The starting design was an 85-residue helical minibinder, set against an IPExxxVDY family protein from a Flavobacteriales bacterium.

Target sequence: MSKLVLELEYDFDFFLLGVSSHVANYRLAWGMNQQFELDLERVDDIDLSFGPQKKGKFSLYRFDDEESYTTFHLIANRCNFGYFIPELKQIDYFIQYWGPMSNKEMDNFKNELRKIPSVLTAIAINPKELKSRNNLLF

Starting design: GEEEIEALVAELQALYREMSAYDLYELGRRLKKELAALPDDGSAPEEKIRSLRAQIRAIKEILEEAARRGGTIFERIRRRRRRRQ

The two are predicted to dock like this:
Amino acid sequence: MSKLVLELEYDFDFFLLGVSSHVANYRLAWGMNQQFELDLERVDDIDLSFGPQKKGKFSLYRFDDEESYTTFHLIANRCNFGYFIPELKQIDYFIQYWGPMSNKEMDNFKNELRKIPSVLTAIAINPKELKSRNNLLF
Amino acid sequence: GEEEIEALVAELQALYREMSAYDLYELGRRLKKELAALPDDGSAPEEKIRSLRAQIRAIKEILEEAARRGGTIFERIRRRRRRRQ
Repeated sequence: MSKLVLELEYDFDFFLLGVSSHVANYRLAWGMNQQFELDLERVDDIDLSFGPQKKGKFSLYRFDDEESYTTFHLIANRCNFGYFIPELKQIDYFIQYWGPMSNKEMDNFKNELRKIPSVLTAIAINPKELKSRNNLLF
Repeated sequence: GEEEIEALVAELQALYREMSAYDLYELGRRLKKELAALPDDGSAPEEKIRSLRAQIRAIKEILEEAARRGGTIFERIRRRRRRRQ
């Protein structure tokens, strides 16, 4: 019984990249849409509590490709009250990717992200190693 | 037995293929949390455990089949760019 529960790792079957960029969320979303032919659109913010009457709101953009069963999220790491993933304060945005992707495609995705003029750095992150990883299951 | 589980999975897949990709990932995550939250002392109903496992399996098989059949969004982008050149 209990071992079967531990073998279900479905929660973190996504790829995660961290992006450092000085531009606003909508400009980065636009840059990604141009670079990768996506249609990222703003959706409802992710809410996290930082205490009584301190609801942090983190911007979220989504593109959902039904043909490949793929979802892109662009997530801001900062709000007025703190960070979405506080152990990675140097990261301005996360890209969360639900869907199939080979290692070669991941490497190419990182390299193409770096070609966007507003992107300073782009790194792959193992979400399972993050203390705050459950915030990524919104 | 196994034939009954396969039939249930197939029936669930017919329903789940109508869902968006994101909603399917979210449903899978919720079902997995529900399964993990059941008591492991033998008091949880066996039928509920079986139903949750069948639902999770149905989702997993849809996603795996799509990955095998259609390739990735990156492959489609690459094909479009070649046609424009």

The binder sat on the target in two patches. Helices 2 and 3 surrounded target Y69, with helix 2 extending over the strands carrying R62, T71, H73 and W98. Helix 4 set binder F74 among hydrophobic target residues and turned its arginines toward target D65, E67 and E37. All structures and binding effects described here were computed, not observed.

## Mutant 1: positions 22 and 36

The mutations were Y to E at position 22 and A to G at position 36, both in helix 2. Binder Y22 had rested on target R62, T71 and H73, while A36 had no lasting contact. The mutant ranked worse and was dropped. The pose shifted, and E22 lay near target E66. Charge repulsion and the missing ring probably hurt, though glycine may also have loosened the helix.

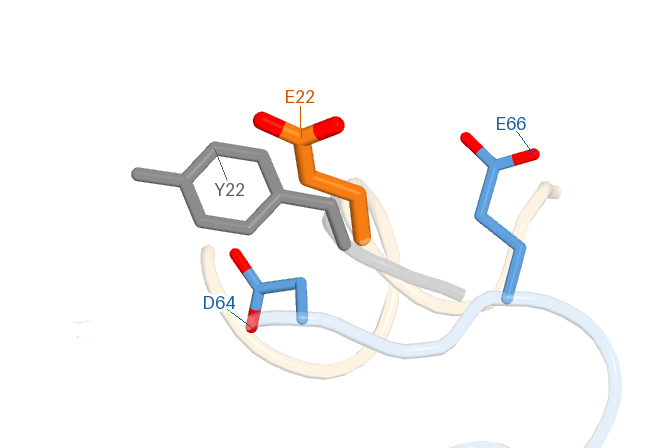
Y to E at position 22 near target D64 and E66, with the old binder overlaid on the new pose, the old side chain gray, the new one orange and target residues blue. Throughout, dashed lines are the polar contacts of just the one model drawn; the text counts only contacts that most of the models share.

## Mutant 2: positions 21, 33, 67 and 74

This mutant combined A to E at position 21, K to M at 33, A to L at 67 and F to V at 74. Binder A21 had touched target E66 and Y69, K33 nothing consistently, A67 target P100, and F74 a pocket including target F72, Y97, M101 and F109. The calculation strongly disfavored it, and it was discarded. No reliable pose emerged. Underfilling the pocket and placing an acid beside target E66 were both plausible causes.

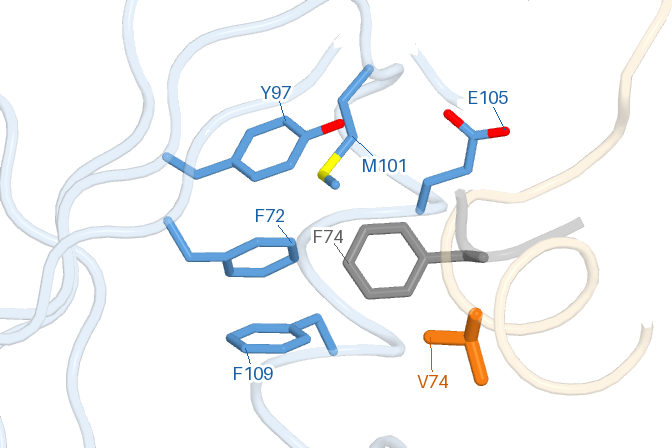
F to V at position 74, with target F72, Y97, M101, E105 and F109.

## Mutant 3: position 29

The mutation was R to K at position 29, where the helix 2 arginine had leaned on target L137. It was predicted to be harmful and was not kept. The model could not place the binder confidently. Since the charge was unchanged, arginine's reach or flat tip may have mattered, but the contacts did not explain the result.

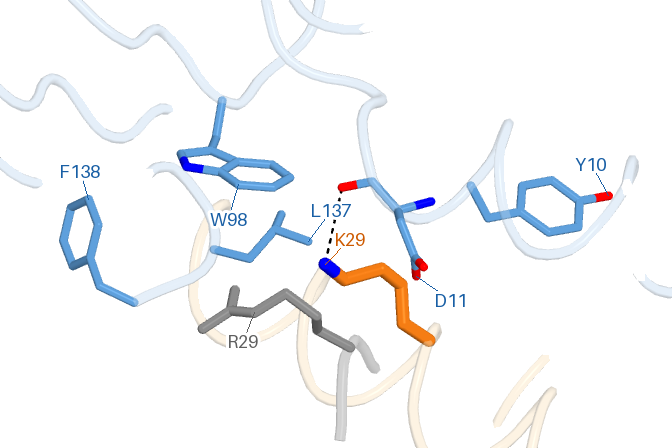
R to K at position 29, with target Y10, D11, W98, L137 and F138.

## Mutant 4: positions 25 and 77

Here the mutations were Y to T at position 25 and I to K at 77. Binder Y25 had hydrogen-bonded to the target Y69 backbone and lain against target W98, and I77 had touched target F36. The pair ranked worse, so the starting design stayed. T25 only grazed the target, K77 bonded to the target E37 backbone, and the shifted pose pulled binder Y22 off target T71 and H73. Threonine was probably too short to replace tyrosine.

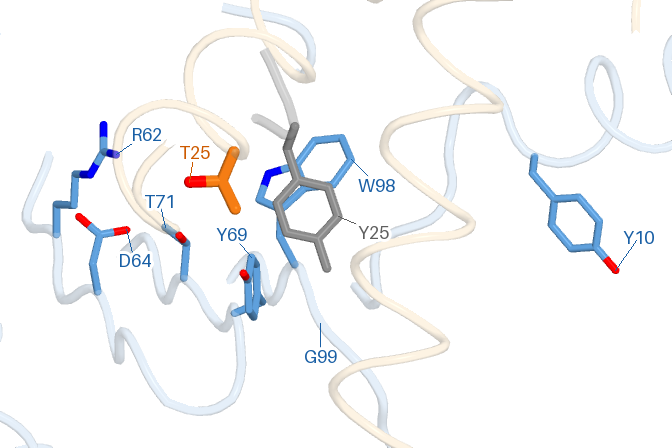
Y to T at position 25, with target residues including Y69, T71 and W98.

## Mutant 5: positions 73 and 77

Helix 4 received I to H at position 73 and I to L at 77. Binder I73 had contacted target D65 and F72, and I77 target F36. The calculation favored this mutant, which became the best design so far. H73 hydrogen-bonded to the target F36 backbone and touched target L38, while L77 spanned target F36 and E37. A polar ring may have suited this partly polar edge, although the two mutations' contributions could not be separated.

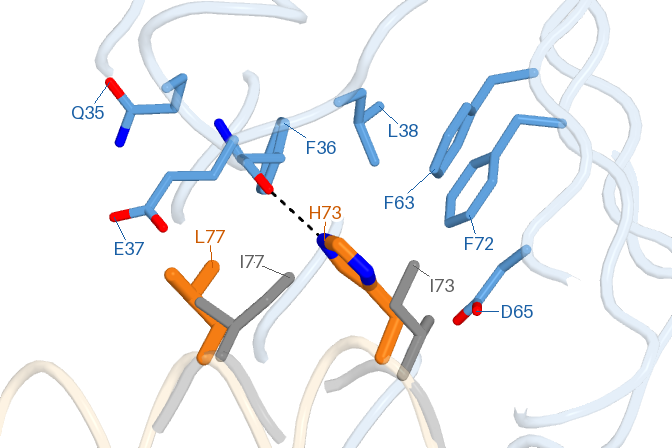
I to H at position 73 and I to L at 77, with target residues including F36, E37, L38 and F72.

## Mutant 6: position 22

The mutation was Y to W at position 22. The tyrosine had lain across target R62, T71, H73 and W98, with backbone hydrogen bonds to target D64 and T71. The mutant ranked far better and became the best design so far. W22 preserved these contacts and also reached target F138. Its larger ring probably covered this broad surface of aromatic and arginine side chains more fully.

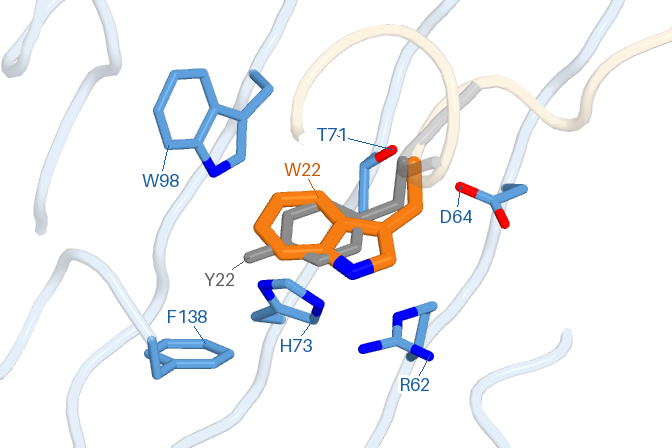
Y to W at position 22, with target R62, D64, T71, H73, W98 and F138.

## Mutant 7: position 67

Helix 3 took A to W at position 67, where alanine had touched target P100. This was predicted to destabilize the complex and was set aside. W67 still met P100 and bonded to the target S68 backbone, but binder R69 lost its bond to the target E67 backbone and binder R29 left target W98. The bulky ring may have disturbed the fit, though with both gains and losses the cause was unclear.

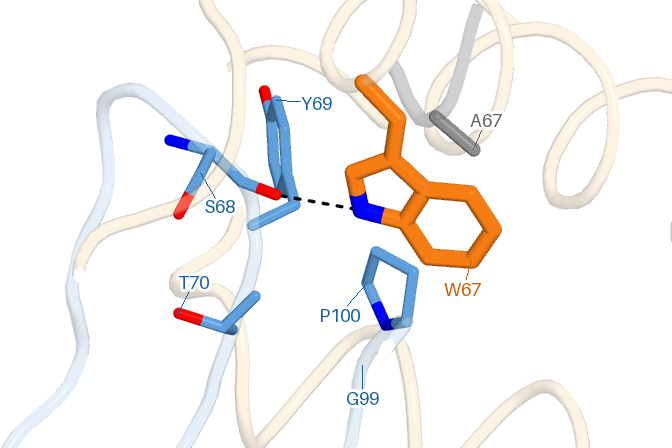
A to W at position 67, with target S68, Y69, T70, G99 and P100.

## Mutant 8: positions 20, 22, 73 and 77

S to K at position 20 came with three reversions: W to Y at 22, H to I at 73 and L to I at 77. Binder S20, in a loop, had brushed target D64 and E66; W22 had covered the strands, and H73 and L77 the target F36 region. The mutant ranked worse and was dropped. K20 remained peripheral, I73 lacked the bond to target F36, and I77 missed target E37. Undoing the earlier gains was the likeliest explanation.

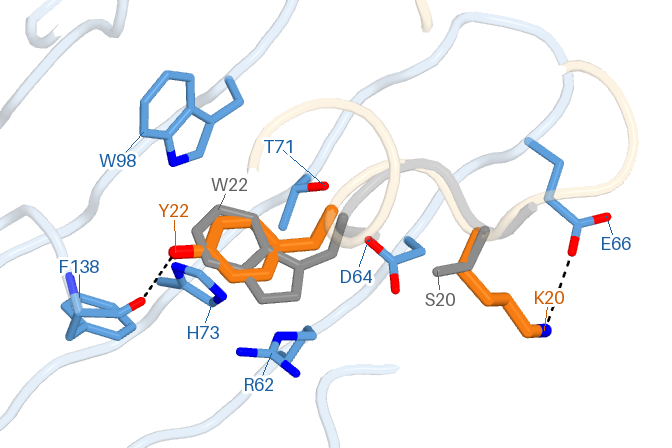
W to Y at position 22 and S to K at 20, with target residues including R62, E66, W98 and F138.

## Mutant 9: positions 25 and 76

The mutations were Y to F at position 25 and R to F at 76. Binder Y25 had bonded to the target Y69 backbone, and R76 had formed salt bridges with target D65 and E67. By the model, this mutant was much less likely to bind, and it was discarded. F25 kept target W98 and F76 lay on target E67 and S68, but those polar bonds were gone. Packing alone apparently could not replace them.

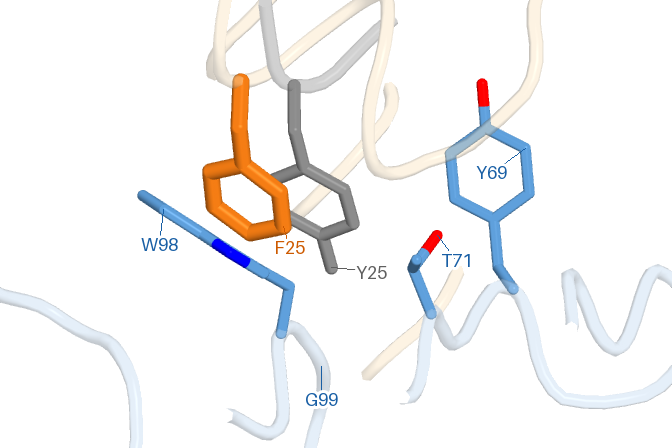
Y to F at position 25, with target Y69, T71, W98 and G99.

## Mutant 10: positions 21, 38, 67 and 69

This mutant carried A to V at position 21, L to F at 38, A to L at 67 and R to K at 69. Binder A21 had touched target D64, E66 and Y69, L38 had no regular partner, A67 had met target P100, and R69 had bonded to the target E67 backbone. The set was predicted to stabilize the complex and became the best design so far.

V21 packed against target D64, E66, Y69 and T70, and L67 stayed on P100, while F38 and K69 made no lasting contact. Elsewhere, binder H73 gained a bond to target D65 and W22 left target F138. Fuller packing by valine may have helped, but no mutation was isolated.

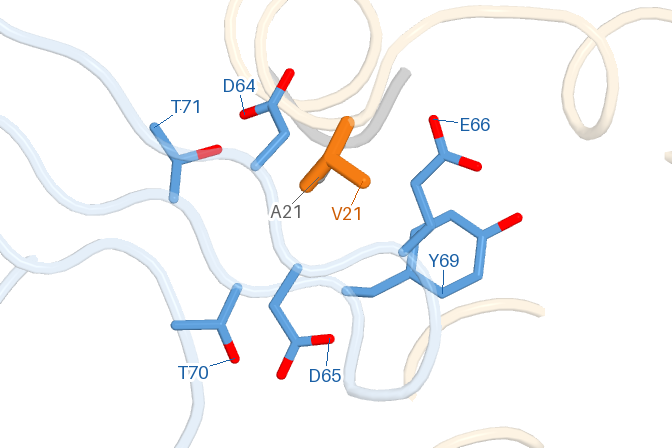
A to V at position 21, with target residues including D64, E66, Y69 and T70.

## Mutant 11: positions 21, 22, 73 and 77

The mutations were V to A at position 21, W to Y at 22, H to I at 73 and L to I at 77. Binder V21 and W22 had adjoined target D64, while H73 and L77 had met target F36. The calculation disfavored these reversions, and they were not kept. A21 lost target E66 and T70, I73 packed without histidine's hydrogen bonds, and I77 made only glancing contact. Both patches probably fitted less closely.

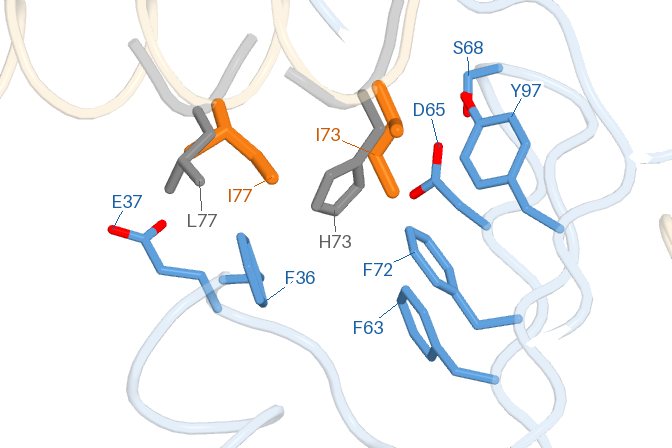
H to I at position 73 and L to I at 77, with target residues including F36, E37, D65 and F72.

## Mutant 12: positions 21, 22, 29 and 77

This set comprised V to S at position 21, W to Y at 22, R to I at 29 and L to R at 77. Binder V21 had touched target Y69, W22 the strands, R29 target D11, and L77 target F36 and E37. It ranked far worse and was dropped. Without a trustworthy pose, no single cause could be identified, though nonpolar packing may have suffered in both patches.

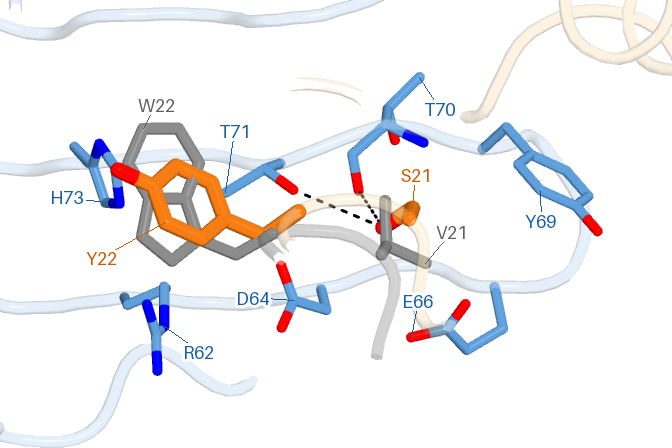
W to Y at position 22 and V to S at 21, with target residues including R62, D64, Y69 and T71.

## Mutant 13: positions 33 and 80

The mutations were K to W at position 33 and R to H at 80. Binder K33 had rested on target Y10, and R80 had paired with target E37. The combination was predicted to be very harmful and was set aside. Neither new residue held a contact, and binder V21 and W22 lost their interactions with target D64. Histidine, shorter and mostly uncharged, was probably a poor partner for E37, though W33 may have shared the blame.

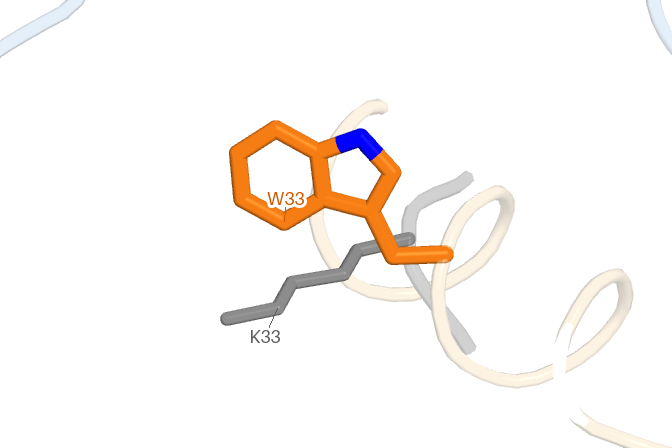
K to W at position 33, with the old binder overlaid on the new pose and no target residue near enough to draw.

## Mutant 14: positions 21, 22, 32 and 80

This mutant had V to P at position 21, W to F at 22, K to A at 32 and R to K at 80. Binder V21 and W22 had sat beside target D64, K32 had grazed target D13, and R80 had paired with target E37. The calculation strongly disfavored it, and it was discarded. K80 kept the salt bridge and A32 touched target L8, but P21 retained only target Y69, and F22 moved from the strands toward target D65 and E66. Proline may have distorted the start of helix 2, or the smaller ring may have anchored it poorly.

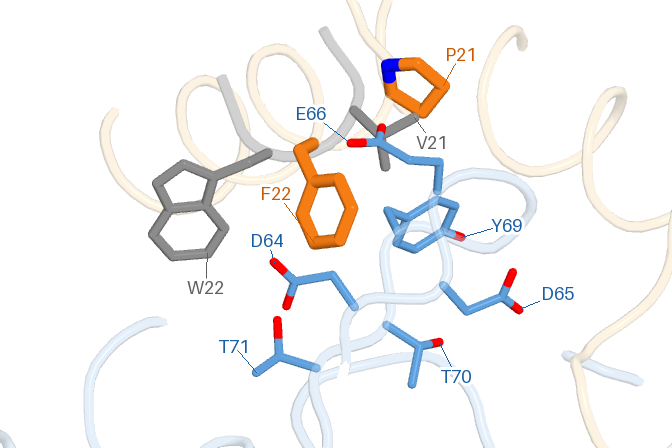
W to F at position 22 and V to P at 21 near target D64, E66 and Y69, with the old binder overlaid on the new pose.

## Mutant 15: position 26

The mutation was E to W at position 26, where the helix 2 glutamate had just brushed target F138. It ranked worse and was not kept. W26 found target W98, but binder V21 lost target D64, E66 and T70. The new aromatic contact seemed to come at the cost of the helix's existing fit.

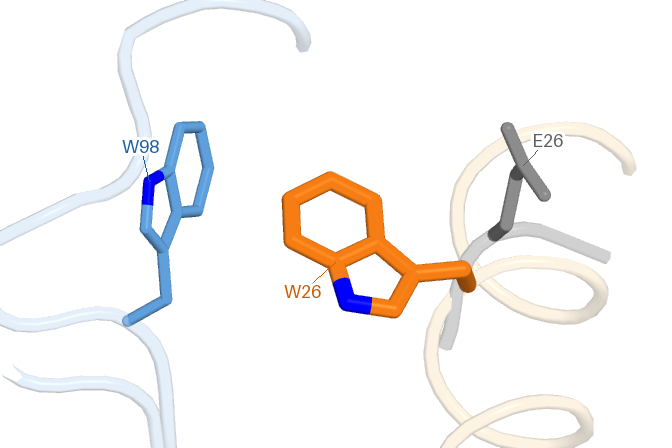
E to W at position 26 beside target W98, with the old binder overlaid on the new pose.

## Mutant 16: position 74

Helix 4 took F to Y at position 74. The phenylalanine had nestled among target F36, F72, Y97, M101, E105 and F109. The model made this mutant far less likely to bind, and it was dropped. It had no dependable pose. Only a hydroxyl had been added, suggesting that the largely hydrophobic pocket lacked the room or a suitable partner for it.

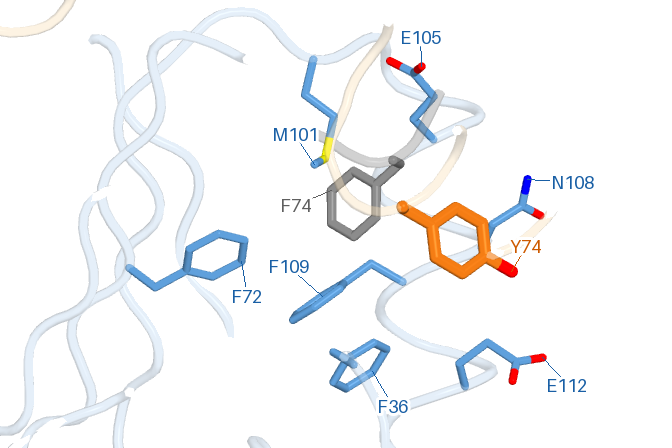
F to Y at position 74, with target residues including F36, F72, M101 and F109.

## Mutant 17: positions 73 and 74

The mutations were H to I at position 73 and F to L at 74. Binder H73 had bonded to target D65 and the F36 backbone, beside F74 in its pocket. The mutant ranked far worse and was discarded. Its placement was uncertain. Earlier designs had docked with I73, which cast suspicion on leucine, probably an inadequate substitute for the flat ring.

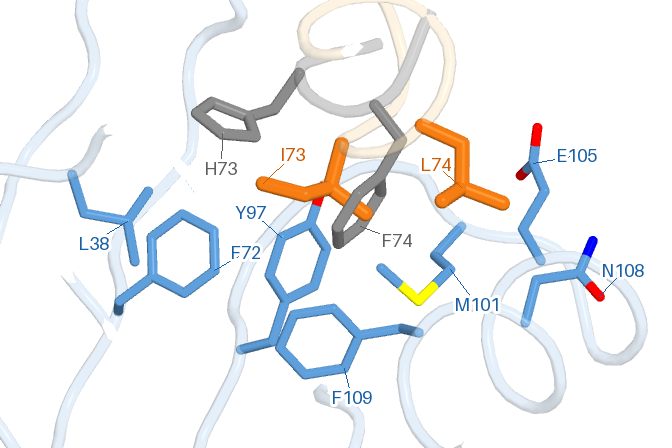
H to I at position 73 and F to L at 74, with target residues including F72, Y97, M101 and F109.

## Mutant 18: position 80

The mutation was R to N at position 80, whose arginine had formed a salt bridge with target E37. It was predicted to destabilize the complex greatly and was not kept. N80 made no lasting contact, and the pose shifted, breaking the interactions of binder V21 and W22 with target D64. A long, positive side chain here appeared to help position the whole binder.

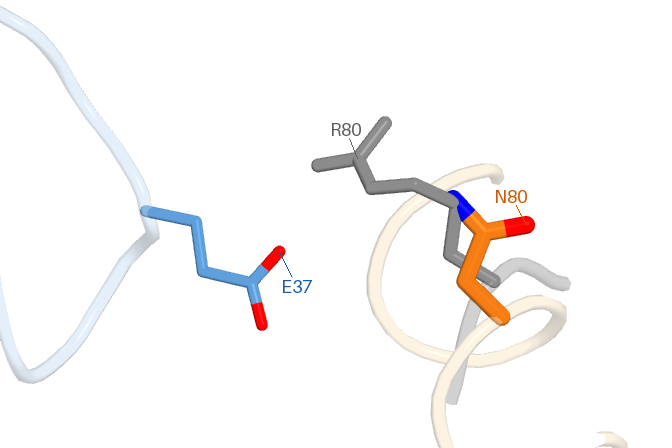
R to N at position 80, with target E37.

## Mutant 19: positions 22 and 29

The mutations were W to L at position 22 and R to Y at 29. Binder W22 had covered target R62, T71, H73 and W98, and R29 had touched target D11. The calculation strongly disfavored the pair, which was dropped. L22 lost target R62 and the backbone bond to target D64, while Y29 met target D13. Leucine probably covered too little surface, though removing a positive charge near target acids may also have hurt.

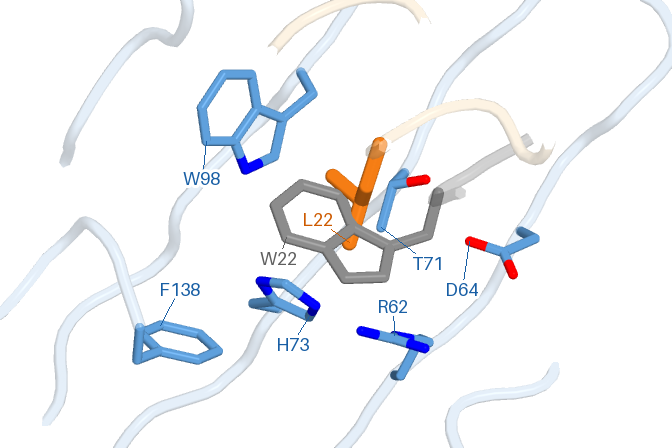
W to L at position 22, with target R62, D64, T71, H73, W98 and F138.

## The final design and the target's preferences

Mutant 10 was the best design overall, with a confidently predicted interface and a far better rank than the start. It carried V21, W22, F38, L67, K69, H73 and L77.

Final design: GEEEIEALVAELQALYREMSVWDLYELGRRLKKELAAFPDDGSAPEEKIRSLRAQIRAIKEILEEALRKGGTHFERLRRRRRRRQ

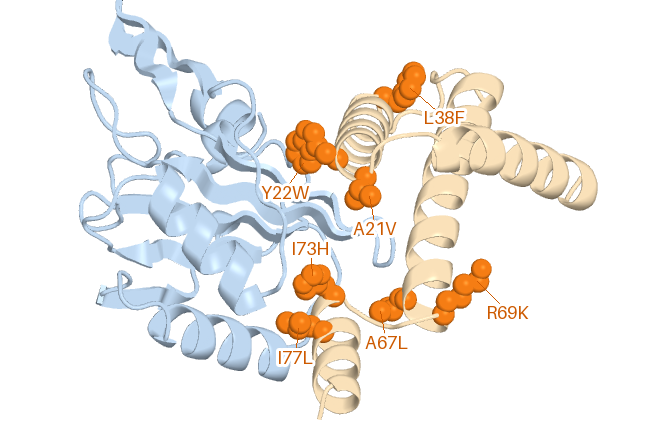
The whole final complex, with the target pale blue, the binder pale orange and side chains that differ from the start as orange spheres.

The predictions favored two aromatic anchors on the binder: tryptophan at position 22 across target R62, T71, H73 and W98, and phenylalanine at 74 in the pocket around target F72, M101 and F109. Binder Y25 supplied a hydrogen bond to the target Y69 backbone, while V21, L24, I62, L63 and A66 gave the Y69 side chain nonpolar surroundings. Histidine at 73 and leucine at 77 were favored together beside target F36.

Around these anchors, the predictions favored long, positive side chains facing target acids, most clearly binder R80 at target E37. Binder R81 and R84 joined that pairing, R76 met target E67, and arginine ranked above lysine at 29. The changes to avoid, by the model, were replacing F74, shrinking W22, removing the charge at 80 and adding tryptophan at 26 or 67. Acids at 21 or 22 and loss of the Y25 hydroxyl also looked unfavorable, though these were only tested alongside other mutations.